Side-chain swaps in a minibinder against a bacterial gamma-glutamylcyclotransferase family protein

Target, a bacterial gamma-glutamylcyclotransferase family protein: MFVYGTLRAGGANHYLLAGQTLVGSARTEPAFEFASLGAYPAMALGGRTSVIGEVYAVDAAGLAKLDWLEGHPEYYRRTPIRLDSGDDVLAYLLSPELIEGHSRIPNGDWMDVQQCEEE

Starting binder: QDPFAGVSDDALYNAVEEAAKKNPKVARMFEQMRRELKFASPRARRIIIRFRFRRLLRALRDGDYTNLLPAV

Here is the predicted structure of the unmutated complex.
Amino acid sequence: MFVYGTLRAGGANHYLLAGQTLVGSARTEPAFEFASLGAYPAMALGGRTSVIGEVYAVDAAGLAKLDWLEGHPEYYRRTPIRLDSGDDVLAYLLSPELIEGHSRIPNGDWMDVQQCEEE
Amino acid sequence: QDPFAGVSDDALYNAVEEAAKKNPKVARMFEQMRRELKFASPRARRIIIRFRFRRLLRALRDGDYTNLLPAV
């Protein structure tokens, strides 16, 4: 599972990944829109942003919890994506219409936006 | 079980709006959800109301506000 928002290390919800295995830091291919919804971000298909995040190996119980938390499939949708390494992983994406009008994060790093908003 | 299954989008919105008048925590959450709706198309609005507002109403019923927001 590729995580890019508040589930990342240092994020407010990172504790929800307790007991799951960190595979490593990662960056997506430059194929996405990346937007702030205020308290959390969203990836959507159809842009040129390379999104920064982390990959976790998540067990079946952890996946079920994340699916519920993210509202899969009605809100976020768990979707295969490609990293800049060429590896395929799962990530939670929103439909492009759900980020319309929201501020974009063109450098792909939620932690920069979260830090600025807190200050 | 979802006790709010089949409840109309307008009924969900009105229920949260009324709860926000009585509960400052709900008021803060309602305001955040309204920001998400500010630019929403009609289809996006239905999705946000059905997902976010049902969760907040369930939290009010159960007294449990953990894991209310998406995390990604």
């Amino acid at each position: 599972m590729f995580v890019y928002g508040t589930l990342r290390a240092g994020g407010a919800n990172h504790y929800l990944l307790a007991g799951q295995t960190l595979v490593g830091s990662a960056r997506t291919e430059p194929a996405f829109e990346f937007a702030s919804l205020g308290a959390y971000p969203a990836m959507a298909l159809g842009g040129r942003t390379s999104v920064i995040g982390e990959v976790y190996a998540v067990d079946a119980a952890g996946l079920a919890k994340l699916d519920w938390l993210e509202g899969h499939p009605e809100y976020y949708r768990r979707t295969p994506i490609r990293l800049d390494s060429g590896d395929d992983v799962l990530a939670y994406l929103l439909s492009p219409e759900l980020i319309e009008g929201h501020s974009r994060i063109p450098n792909g790093d939620w932690m920069d936006v979260q830090q600025c908003e807190e200050e | 079980q979802d006790p709010f299954a089949g409840v109309s989008d307008d009924a969900l919105y009105n229920a949260v709006e009324e709860a926000a008048k009585k509960n400052p925590k709900v008021a803060r959450m309602f305001e955040q959800m309204r920001r998400e709706l500010k630019f929403a198309s009609p289809r996006a609005r239905r999705i946000i109301i059905r997902f976010r507002f049902r969760r907040l109403l369930r939290a009010l019923r159960d007294g449990d506000y953990t894991n209310l927001l998406p995390a990604v």

All structures and outcomes here were predicted computationally, and none has been tested by experiment.

1. Carrying R35E/E36D/P70R, the binder was predicted to bind far more weakly than the starting design, our first reference. No reliable complex emerged. In the reference, E36 on the binder's second helix hydrogen-bonded to target Y40 and Y75, and P70 in its tail lay against those tyrosines and Y76, while R35 only grazed target H102. A shorter acid or a bulky cation could have upset this aromatic patch.

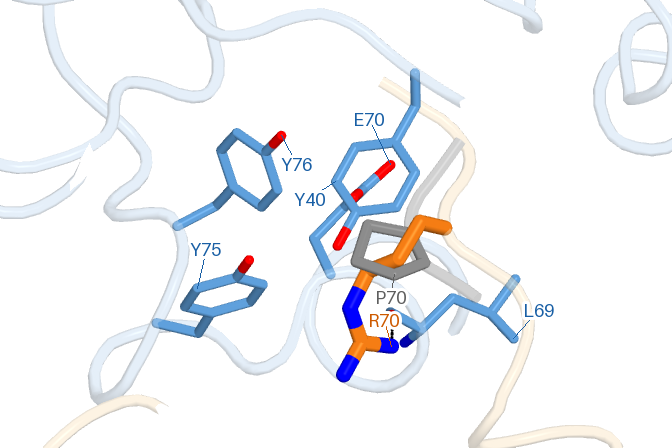
P70R near target Y40, Y75 and Y76, with the old side chain gray, the new one orange and target residues blue. Each close-up shows one of several predicted models, with close polar atoms joined by dashes; some don't hold up in repeat predictions, and the text doesn't count them.

2. F39L/R55K/V72F sharply weakened predicted affinity, again leaving no dependable pose. The binder's loop residue F39 had rested on target G101, and its third-helix R55 on target W68 and L69. Its terminal V72 had nestled among target Y4, P41 and Y76, where phenylalanine may not fit, but the three swaps could not be separated.

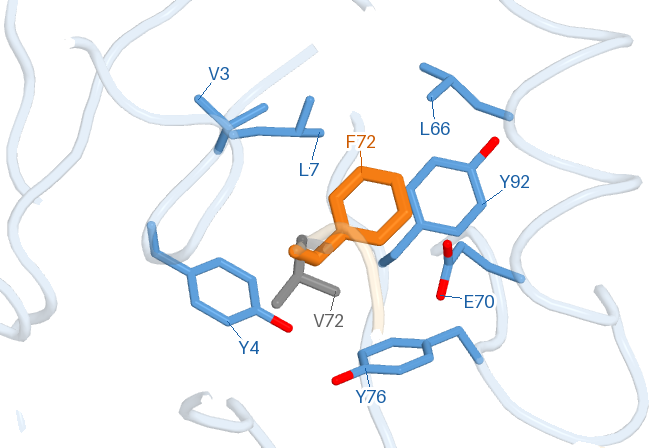
V72F among target V3, Y4, L7, Y76 and Y92.

3. The binder bearing R55K alone was modelled as engaging the target far more tightly, and became the reference. Like arginine, lysine lay against target W68 and L69 and hydrogen-bonded to their backbone. Binder R35, F39 and R58 gained contacts with target G38, H102 and W68 respectively, while I48 left target L98. The slimmer cation perhaps let the binder settle better, which would put the previous failure down to F39L, V72F or both.

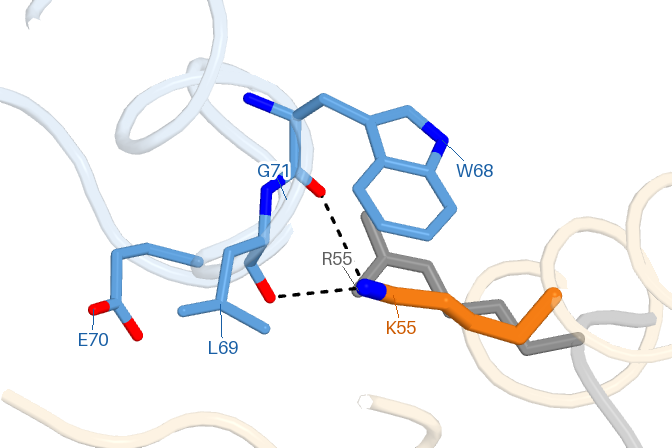
R55K beside target W68, L69, E70 and G71.

4. Against this new reference, E31V/R35I/A71I ranked lower for predicted binding. In the tail, isoleucine kept A71's backbone bonds to target T6 and E70, added one to L7, and reached L16 and L69. On the second helix, however, I35 lost arginine's contact with target G38, and position 31 stayed out of the interface. Extra tail contacts did not ensure a better candidate.

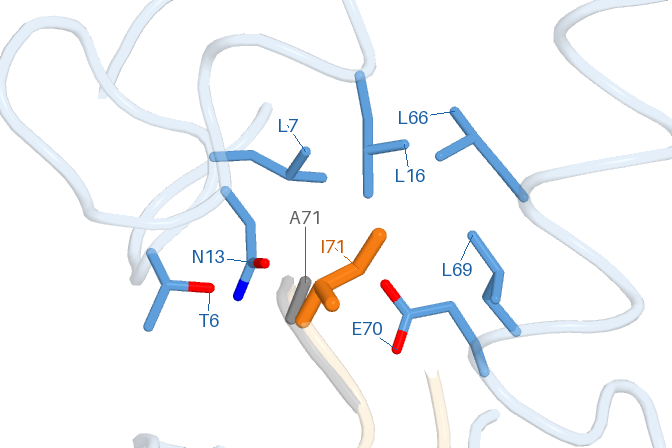
A71I among target T6, L7, N13, L16 and L69.

5. With E31K/E36D/R43K, computed binding was badly impaired and no trustworthy pose remained. Binder R43, on the third helix, had formed a salt bridge with target E97. Both candidates containing E36D had now failed, suggesting that aspartate was too short to bridge target Y40 and Y75, though it was never tried alone.

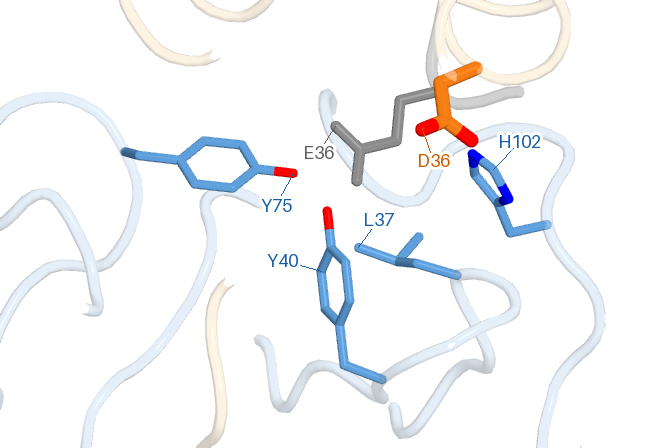
E36D near target L37, Y40, Y75 and H102.

6. P3Y greatly reduced predicted affinity. Neither residue, in the binder's N-terminal loop, made lasting contact with the target. Binder K55 lost its bond to the target W68 backbone and V72 its side contact with target E70, but these small changes hardly explained the drop. Proline may have helped shape the binder itself.

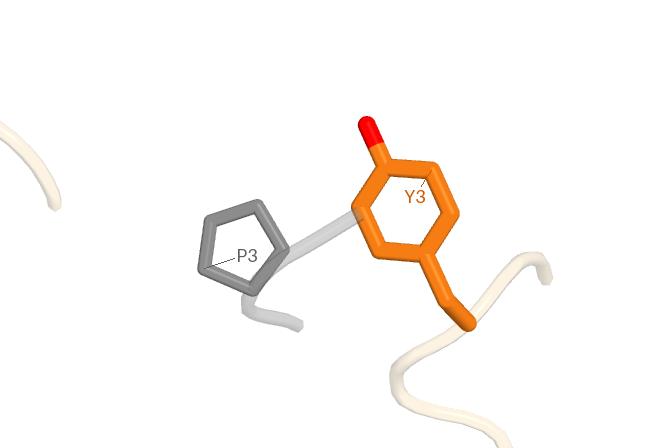
P3Y, with the old binder superposed on the new pose and no target residue near enough to draw.

7. The R35K/R43H/R58L candidate was expected to hold the target far less tightly than the reference. Binder K35 no longer lay against target G38, H43 touched target E97 without a salt bridge, and L58, on the third helix, lost target W68. Each arginine had supplied reach or charge, and any of these losses could have mattered.

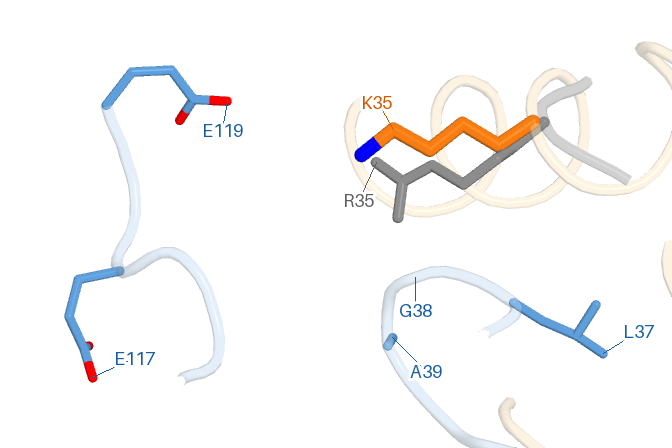
R35K near target L37, G38, A39, E117 and E119.

8. Tested singly against the reference, F39L ranked much lower in predicted binding. The phenyl ring had covered target G101 and H102, which leucine merely brushed. Binder Q32 also lost target A39 and Y40, and R35 lost G38. A flat ring probably suited the exposed glycine backbone and neighbouring histidine, and helped seat the second helix.

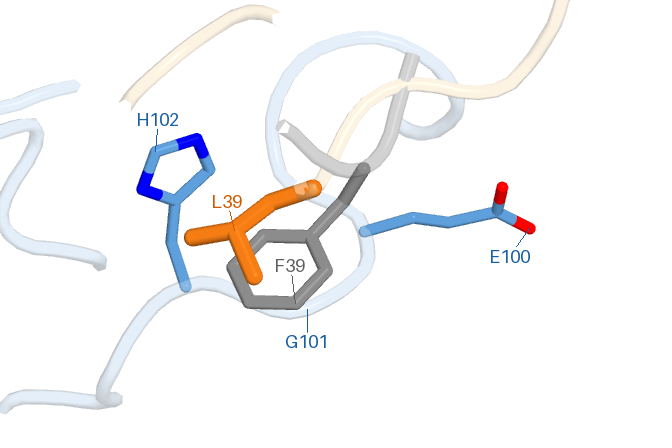
F39L beside target E100, G101 and H102.

9. Carrying F51V/R58W/L69H, the binder was severely impaired in modelled binding. On the third helix, V51 kept target Y75 and reached E74 but gave up phenylalanine's contacts with E70 and G71, while W58 still met target W68. In the tail, H69 pressed against target A39 and Y40, which leucine had only skimmed. Binder Q32 lost those same two residues, so histidine may have displaced it.

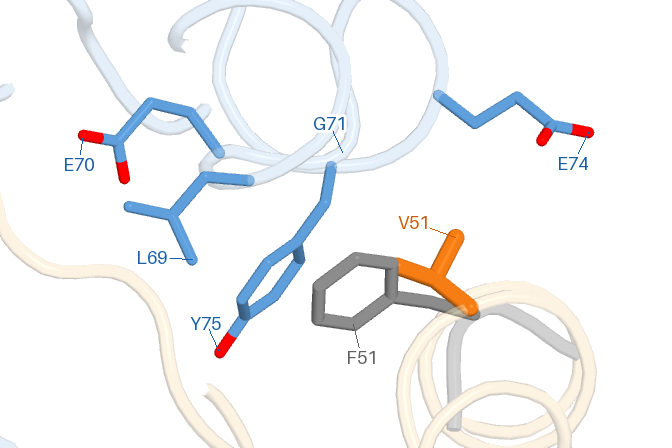
F51V near target E70, G71, E74 and Y75.

10. F39Y/P70L/A71N cut predicted affinity steeply. Binder Y39 preserved the contacts with target G101 and H102, but the tail loosened. L70 left target Y40, Y75 and Y76, N71 kept only a bond to T6, and V72 lost its backbone pairing with target Y4. The tail swaps were therefore the likelier cause.

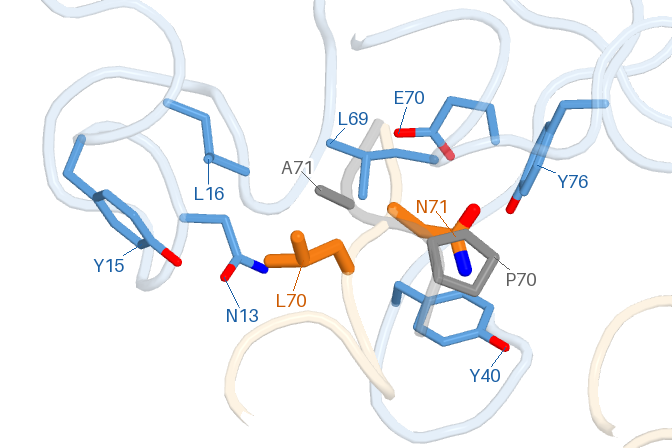
A71N/P70L near target N13, Y40, L69, E70 and Y76.

11. The binder bearing R58K was predicted to engage the target about as tightly as the reference, and the swap was not kept. Lysine lay against target W68 just as arginine had. Either long cationic side chain apparently suited the indole ring.

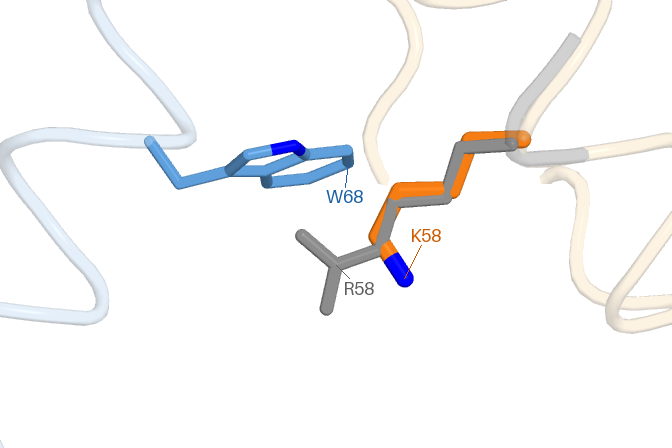
R58K beside target W68.

12. Compared with the reference, P70Q ranked lower for computed binding. Glutamine kept proline's contacts with the three target tyrosines and added hydrogen bonds to target L69 and E70, but binder K55 came away from target W68. The new bonds may not have repaid the loss of proline's rigidity in the tail.

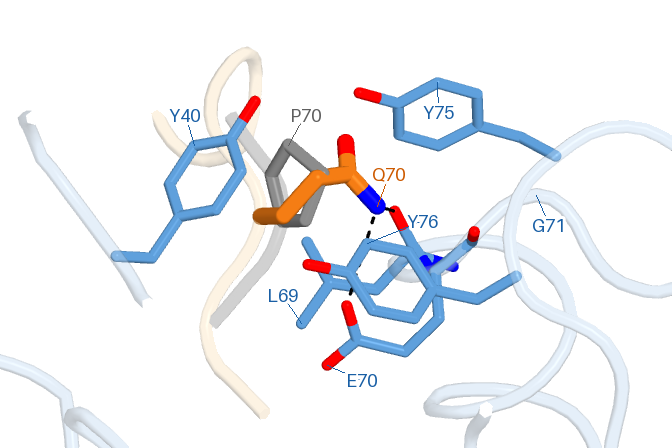
P70Q among target Y40, L69, E70, Y75 and Y76.

13. With E31D/Q32S/I47K, predicted binding was impaired. On the second helix, Q32 had hydrogen-bonded to the backbone of target L37 and A39, whereas the short serine bonded only to Y40. On the third, lysine largely abandoned I47's hydrophobic contacts with target Y75 and L98. Either loss was a plausible cause, since position 31 remained clear of the target.

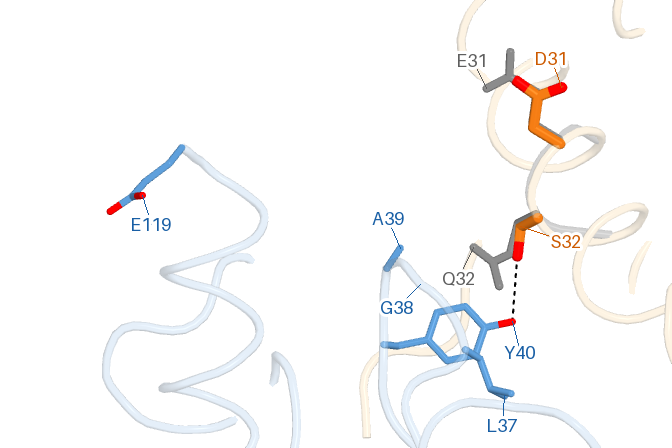
Q32S/E31D near target L37, G38, A39 and Y40.

14. Q32L/A44V/L69A weakened predicted affinity drastically, and the model could not place the binder with confidence. Leucine could not make Q32's side-chain hydrogen bonds, and valine added bulk where third-helix A44 sat against target E97 and L98. Binder L69 had made only glancing contacts. No single swap could be blamed.

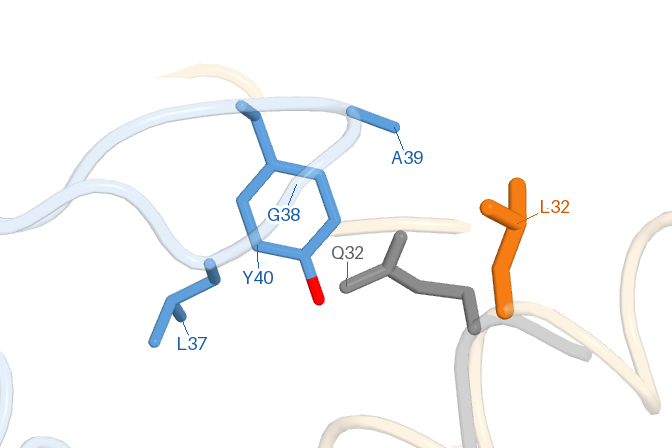
Q32L beside target L37, G38, A39 and Y40, with the variant overlaid on the earlier design's pose.

15. The L69W binder was modelled as gripping the target far less tightly than the reference. Tryptophan lay firmly against target A39 and Y40, while binder Q32 lost both and R35 lost target G38. This repeated the pattern of the L69H candidate, suggesting that a ring here competed with the second helix for the same target loop.

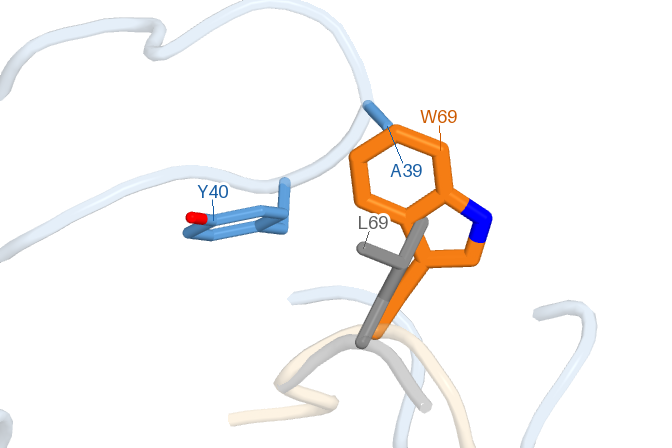
L69W beside target A39 and Y40.

16. Set against the reference, D2E/K25A/R52F ranked higher for predicted binding and replaced it. Binder positions 2 and 25 lay outside the interface, and third-helix F52 traded arginine's hydrogen bond to target Y40 for a light touch on Y40 and Y75. Binder E36 and L69 closed onto Y40, though K55 lost its bond to target W68 and F51 its contact with E70. Removing arginine may have freed room around Y40, and alanine may have steadied the second helix, but neither was isolated.

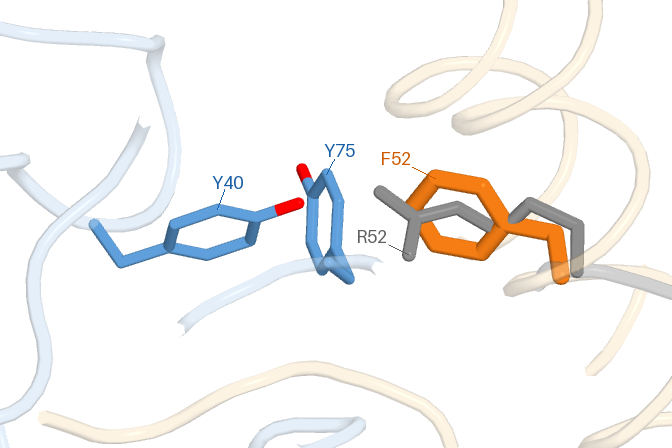
R52F near target Y40 and Y75.

17. Carrying E36I/F51L/R54H, the binder fell below the new reference in predicted binding. I36 kept its contacts with target L37 and Y40 but could not hydrogen-bond to Y40 and Y75. L51 retained target Y75 but lost G71, and third-helix position 54 stayed peripheral. Hydrophobic contact seemed a poor substitute for the carboxylate, although the lost ring could also have counted.

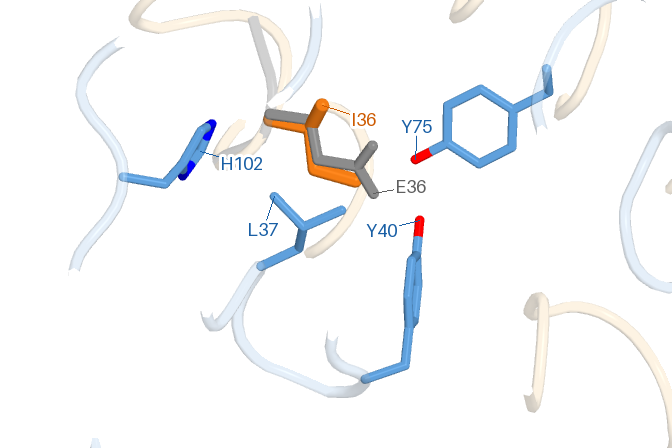
E36I near target L37, Y40, Y75 and H102.

18. Q32W/R43I/F51L lowered predicted affinity. Binder W32 lay over target G38 and A39 without glutamine's backbone bonds, I43 lost target E97 entirely, and L51 again missed target G71. Two polar anchors and a ring went together, so their shares remained unknown.

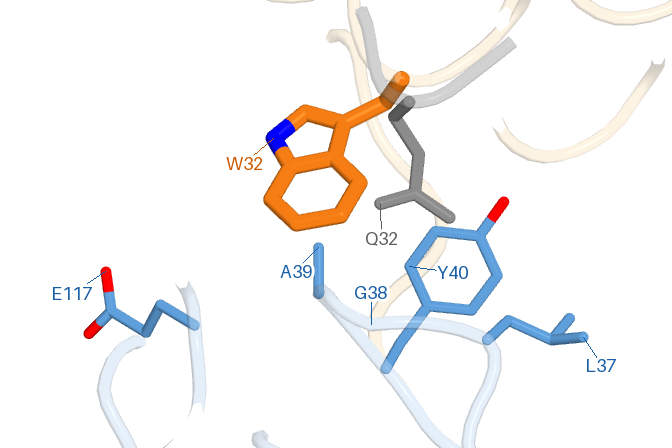
Q32W beside target L37, G38, A39 and Y40.

The best design was candidate 16, combining R55K with D2E/K25A/R52F. It had a confidently modelled interface and was predicted to bind far better than the start.

Final binder: QEPFAGVSDDALYNAVEEAAKKNPAVARMFEQMRRELKFASPRARRIIIRFFFRKLLRALRDGDYTNLLPAV

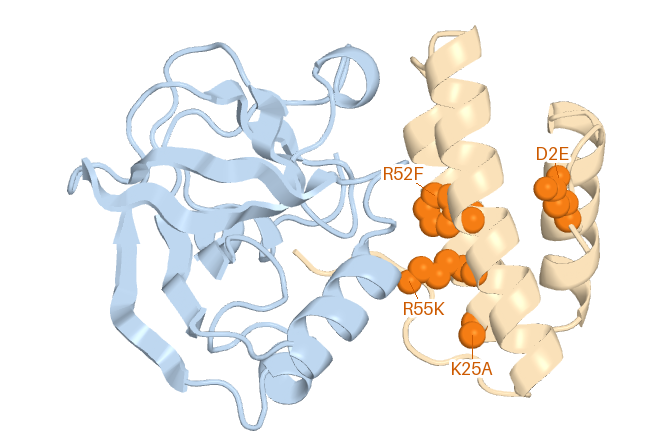
The final complex, with the target pale blue, the binder pale orange and side chains that differ from the start as orange spheres.

The predictions favored a binder that surrounded target Y40 and Y75 and anchored its tail near the target's N-terminus. Single swaps gave the firmest evidence: lysine over arginine at binder position 55 against target W68 and L69, an aromatic ring at 39 over target G101 and H102, leucine over tryptophan at 69, and proline at both 70 and 3. Either arginine or lysine served at 58.

Grouped swaps more tentatively favored binder Q32 for bonding to the target backbone, R35 against target G38, full-length E36 between the tyrosines, and R43 opposite target E97. They also supported small A44, hydrophobic I47 and aromatic F51 along the third helix, with compact A71 and V72 pairing with the backbone of target Y4 to T6. The changes to avoid were shortening or removing the polar anchors, replacing the rings at 39 and 51 with aliphatic side chains, and adding bulk to the tail, even when it made new contacts.